# Minibinder variants against an Imm33 domain-containing protein

The target is a bacterial Immunity protein Imm33 domain-containing protein.

Target sequence: MNNFGFVFATKMLVEGRRKVRFMYREQPDDHNDSGWRFFCGDEDQEYADNPDNIAIFDINTILEIDDSILPLLNSPFGTAFEREDENAPFEVSKDFAFDEEDD

Starting binder sequence: QLKIDEAAVIAEARKEVADYPPEAYALLPAAVDDIREELRRRGIRSVSEESFLELVVARFKAMAARTRARIAGMGQRAKGYLRRRNGLQ

All structures and outcomes here are computed predictions, and none comes from an experiment.

## Step 1: R to Y at position 77

This change in binder helix 3 leaves computed binding about level. R77 lies against target Y24 and F96 and forms a salt bridge with target E26. Y77 gives up the bridge, keeps those aromatic neighbours and reaches target F98. Added ring contact may offset the lost charge pair, though contacts also shift elsewhere. The starting design remains the baseline.

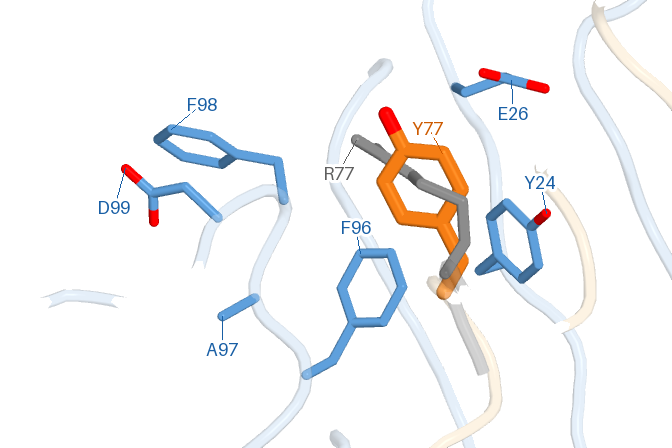
R to Y at position 77, with the old side chain gray, the new one orange, and target residues including Y24, E26, F96 and F98 blue. These views use one predicted model apiece and draw its polar contacts as dashes; only those that persist from model to model count as bonds in the text.

## Step 2: G to T at position 75

The change is predicted to weaken binding. In helix 3, the backbone of G75 hydrogen-bonds to target Q45. T75 instead presses against target A48 and D49, and binder Q76 loses its hydrogen bond to that same D49. Glycine, lacking a side chain, probably allows a close approach that branched threonine obstructs. G75 stays.

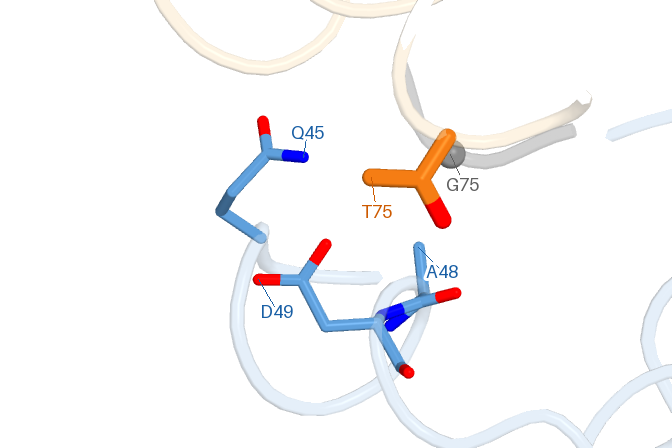
G to T at position 75, beside target Q45, A48 and D49.

## Step 3: D to A at position 34, Y to Q at position 81, R to Y at position 85

Together these make little difference to predicted binding. In helix 2, A34 loses the aspartate's hydrogen bonds to target H31 and N32, but also removes a negative charge near target D30. In helix 3, Q81 keeps contact with target F22 and hydrogen-bonds to target S93 and D95. Y85 rests against target R21 and F22, trading bonds to the target backbone for one to target E82. Gains and losses may cancel, and none of the changes is kept.

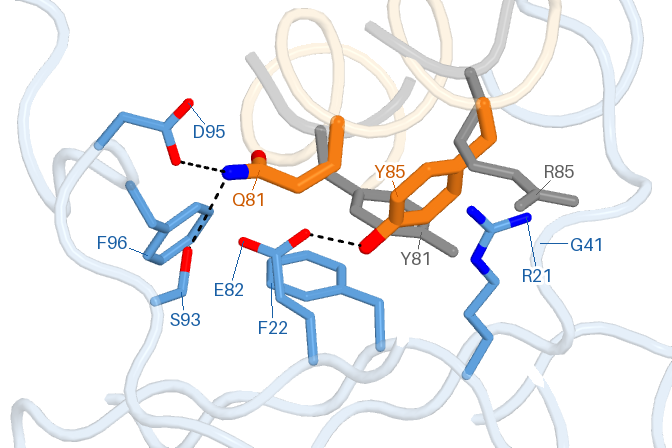
Y to Q at position 81 and R to Y at position 85, among target R21, F22, E82, S93 and D95.

## Step 4: A to L at position 26

Computed binding goes up. From helix 2, A26 only grazes target I56, whereas the longer leucine settles against both I56 and F57 on that target strand. Covering more of this hydrophobic surface is the likely benefit, even though binder T67 loses touch with target I56. L26 enters the baseline.

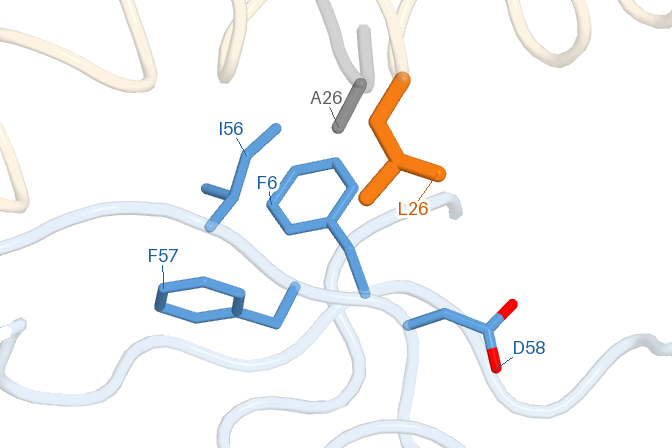
A to L at position 26, facing target F6, I56, F57 and D58.

## Step 5: R to K at position 84

Predicted binding holds steady. Near the end of helix 3, lysine makes the same salt bridges as arginine, to target E82 and D95. This acidic patch seems to accept either positive side chain. The baseline retains R84.

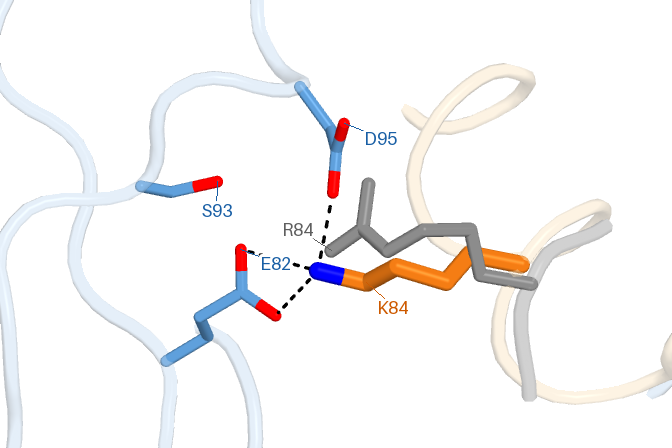
R to K at position 84, near target E82, S93 and D95.

## Step 6: E to D at position 23

Shortening this helix 2 side chain is predicted to strengthen binding. E23 touches target A55 and pairs with target K11. D23 gives up that salt bridge but adds contact with target I56, including a hydrogen bond to its backbone. A shorter, less flexible acid may fit the strand edge more closely. D23 is carried forward with L26.

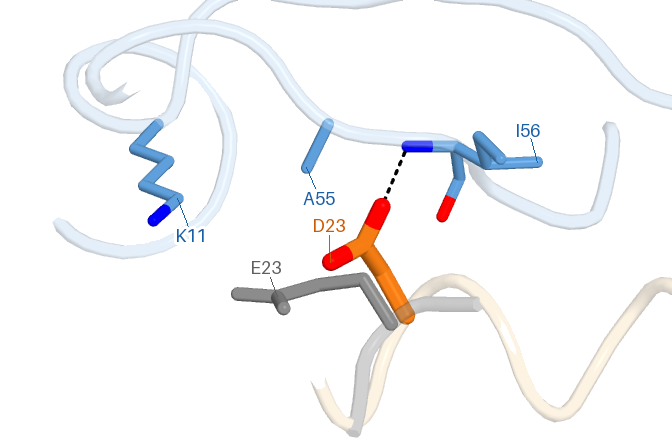
E to D at position 23, alongside target K11, A55 and I56.

## Step 7: L to S at position 26, M to F at position 74, N to K at position 86

Computed binding goes down sharply. Small, polar S26 loses target F57 and scarcely reaches I56, undoing the packing added in step 4. In helix 3, F74 occupies the methionine's site among target F8, R37, F39 and I54, where a rigid ring may fit less comfortably despite a new backbone hydrogen bond to target Y24. K86 loses the asparagine's contact with target D44. Losing leucine probably contributes, but the effects cannot be separated. The baseline stands.

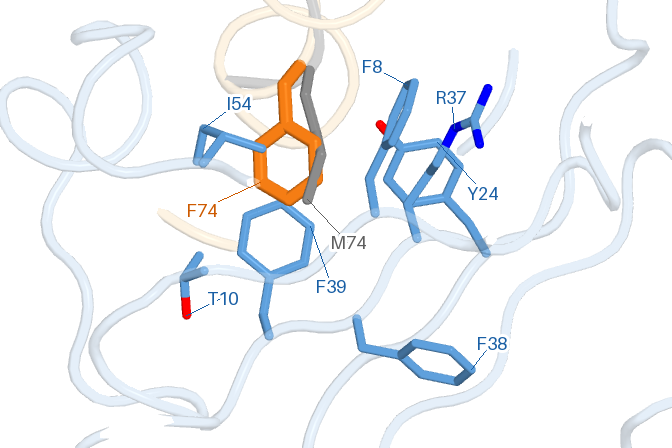
M to F at position 74, surrounded by target F8, Y24, R37, F39 and I54.

## Step 8: R to E at position 70

Reversing this helix 3 charge hardly moves predicted binding. R70 pairs with target E26 and bonds to the backbone of target Q27, but sits near the positive target R37. E70 pairs with R37 instead, while approaching the target's acidic E26 and D29. Both touch target F8. The mixed surroundings appear to offer either charge attraction along with repulsion. R70 remains.

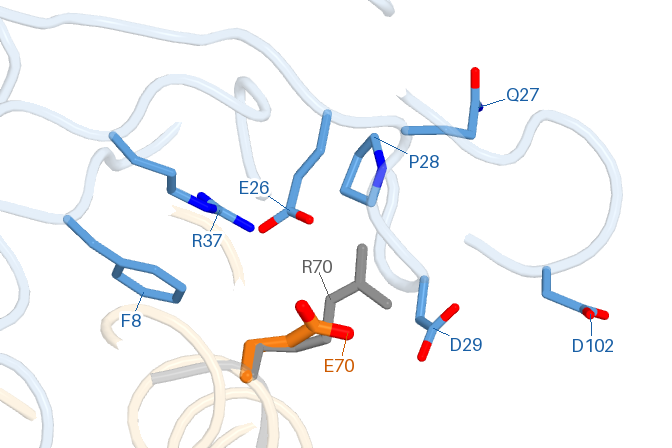
R to E at position 70, amid target F8, E26, D29 and R37.

## Step 9: A to L at position 24, L to V at position 26, R to F at position 77

This combination is predicted to weaken binding greatly. In helix 2, L24 gains contact with target I56, while the shorter V26 no longer reaches target F57. F77 stays against target Y24 and F96 but cannot form the salt bridge to target E26, and binder Q76 loses its hydrogen bond. Since step 1 tolerates similar losses in helix 3, suspicion falls on the helix 2 changes, though neither is isolated. All are dropped.

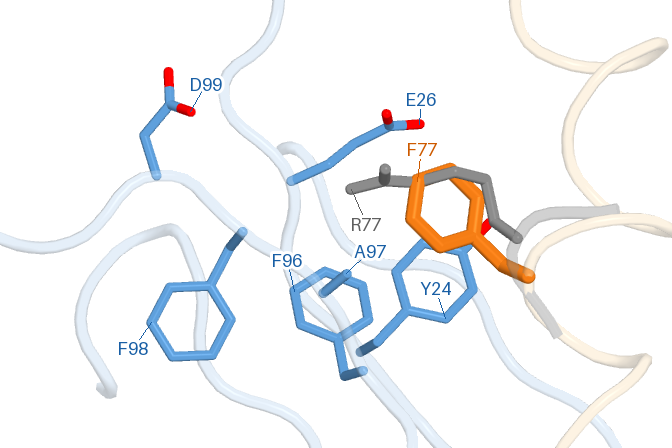
R to F at position 77, next to target Y24, E26 and F96.

## Step 10: D to E at position 23, I to L at position 35, Q to N at position 76

Computed binding is essentially unchanged. E23 loses the bond to the backbone of target I56, touches target F57 and approaches the like-charged target E15. Binder position 35 has no lasting target contact with either residue, and the shorter N76 loses the hydrogen bond to target D49. Given step 6, restoring glutamate might be expected to cost something. A new contact between binder R68 and target P51 could compensate, but the contacts do not settle this. The baseline is retained.

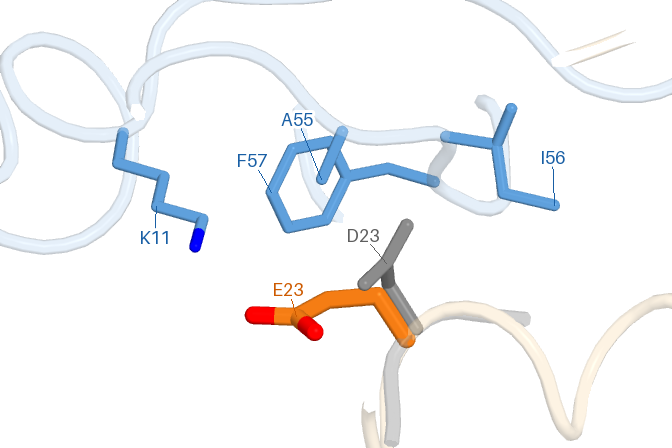
D to E at position 23, with target K11, A55, I56 and F57.

## Step 11: D to P at position 23, R to F at position 70, R to F at position 84

With these changes, computed binding goes down. P23 keeps target A55 but loses the hydrogen bond to target I56. F70 lies against target F8 and the loop around P28 without arginine's polar bonds. F84 leaves target E82 and D95 altogether. Since lysine is tolerated at position 84, losing the positive charge there is a plausible contributor, although any of these changes could matter. None is adopted.

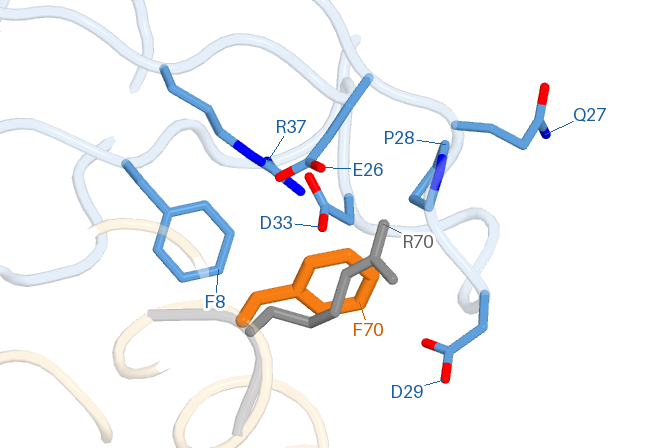
R to F at position 70, near target F8, E26, P28 and D29.

## Step 12: Y to F at position 81

Removing the hydroxyl has little effect on predicted binding. F81 keeps the tyrosine's contacts with target F22, G41 and E82 and adds target R21. The hydroxyl appears dispensable, and step 3 suggests that even the ring can be replaced when other residues change with it. Y81 stays in the baseline.

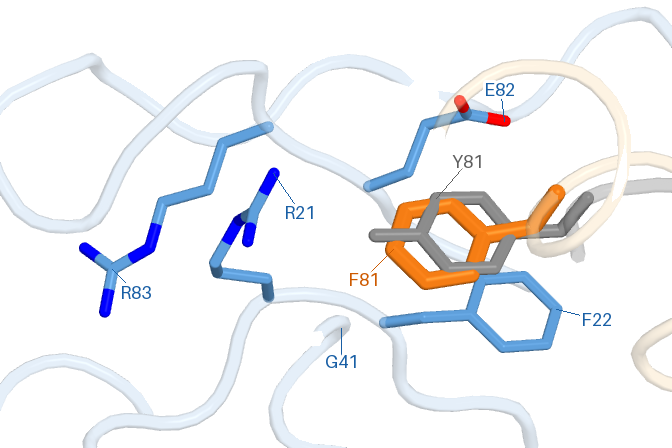
Y to F at position 81, beside target R21, F22, G41 and E82.

## Step 13: A to Y at position 30, T to V at position 67, Q to H at position 76

The set is predicted to strengthen binding. In helix 2, A30 touches only target N32, while Y30 also extends over the target loop at G5 and F6 and hydrogen-bonds to the F6 backbone. In helix 3, V67 replaces threonine's hydroxyl with a methyl group and nestles among the hydrophobic target F6, F8 and I56. H76 loses the bond to target D49. Fuller packing around target F6 probably explains the gain, though no single change can be credited. All three join the baseline.

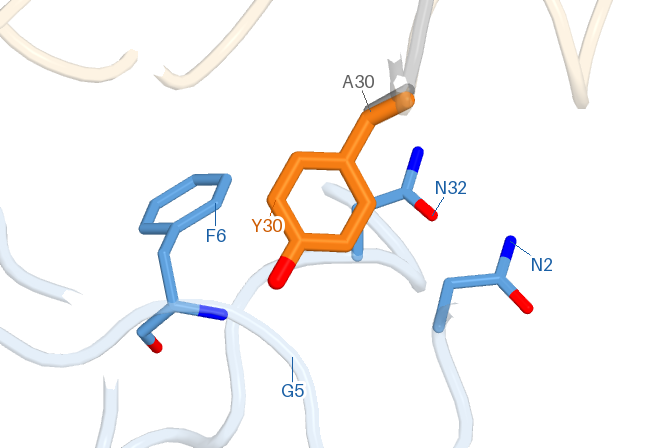
A to Y at position 30, facing target N2, G5, F6 and N32.

## Step 14: L to V at position 27, Y to K at position 30, R to K at position 84

Computed binding falls. In helix 2, V27 still meets target F6 but falls short of target I56. K30 lies along target F6 and N32 without the tyrosine's hydrogen bond or its contact with target G5. K84 preserves its salt bridges and is neutral alone in step 5, so the looser helix 2 packing is the likelier cause. The changes are set aside.

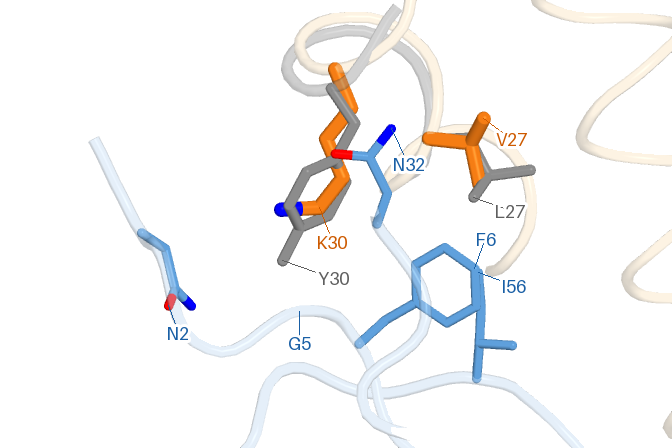
Y to K at position 30 and L to V at position 27, near target G5, F6, N32 and I56.

## Step 15: R to S at position 77

Predicted binding stays about where it is. In this baseline, R77 forms salt bridges with target E26 and E100. Serine loses them and keeps only the contact with target Y24. As in step 1, charge pairing here seems to add little, perhaps because water competes for these groups. R77 is kept.

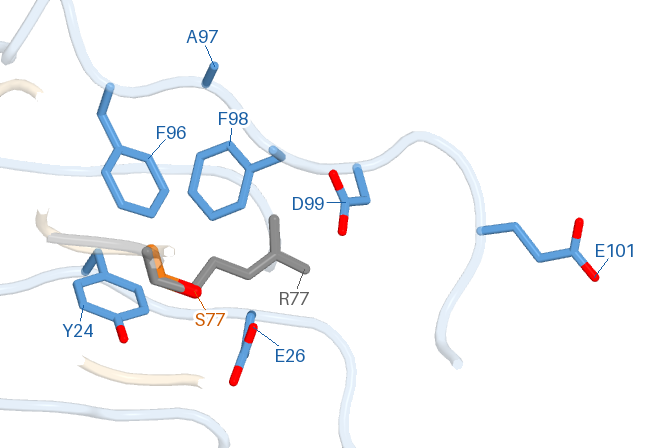
R to S at position 77, with target Y24, E26 and F96.

## Step 16: R to I at position 70, R to K at position 77, L to M at position 82

No clear shift in computed binding follows. I70 retains only target F8, while K77 pairs with target E26 and D99. Farther along helix 3, M82 keeps the leucine's contacts with target E43 and Q45 and adds target F39, D44 and A48. Binder D23 also exchanges its bond to target I56 for a salt bridge with target K11. Broader packing may balance the lost polar bonds, or those bonds may contribute little here. The baseline is unchanged.

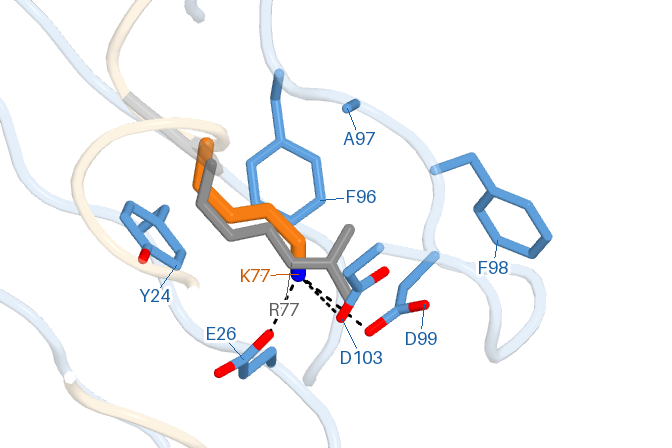
R to K at position 77, among target Y24, E26 and D99.

## Step 17: P to R at position 29, Y to A at position 30, V to T at position 67

These changes are predicted to weaken binding. Binder position 29 makes no lasting target contact before or after, though replacing proline could affect helix 2 itself. A30 loses target G5 and F6, and T67 loses target F6 and I56. Binder R59 also loses its salt bridge to target D30. The result supports the reading of step 13 without separating positions 30 and 67. Nothing is carried forward.

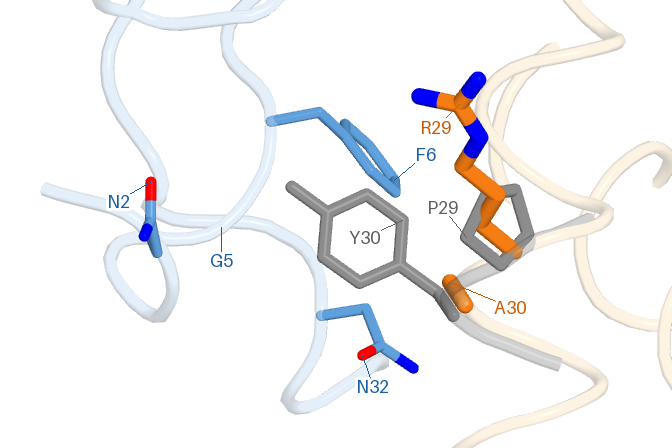
Y to A at position 30 and P to R at position 29, with target N2, G5, F6 and N32.

## The final design

The baseline from step 13 ranks best, with a confidently modelled interface and far stronger predicted binding than the start. It carries E to D at position 23, A to L at position 26, A to Y at position 30, T to V at position 67 and Q to H at position 76.

Final binder sequence: QLKIDEAAVIAEARKEVADYPPDAYLLLPYAVDDIREELRRRGIRSVSEESFLELVVARFKAMAARVRARIAGMGHRAKGYLRRRNGLQ

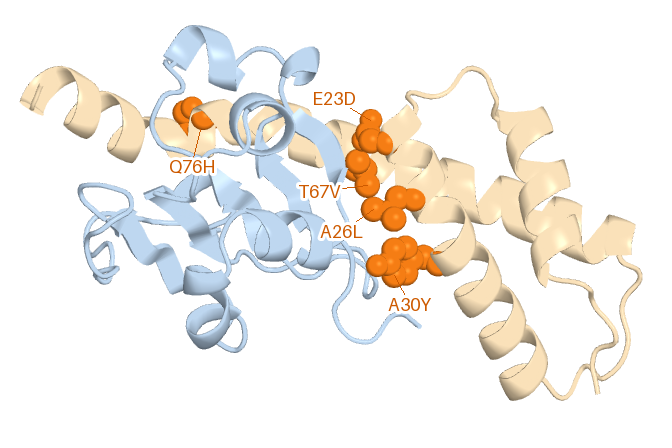
The final complex, with the target pale blue, the binder pale orange and side chains that differ from the start as orange spheres.

## What the target wants from a binder

The predictions favor covering the hydrophobic surface of target F6, F8, I56 and F57. Leucine at binder position 26 has the clearest support. L27, Y30 and V67 are supported by combined changes, with Y30 supplying both a broad ring and a hydrogen bond to the target backbone. At position 23, the short aspartate is favored over glutamate when changed alone, although its advantage may depend on context.

Along binder helix 3, nonpolar I71, M74 and A78 cover target F8, F39 and I54, though none is varied alone. The models prefer glycine to threonine at position 75, and accept either arginine or lysine at position 84, opposite target E82 and D95. Binder positions 70, 77 and 81 tolerate varied side chains despite their extensive contacts.

The predictions argue against trimming the helix 2 side chains at positions 26, 27 and 30 or crowding position 75. More tentatively, they also disfavor a rigid ring at position 74 and loss of the positive charge at position 84.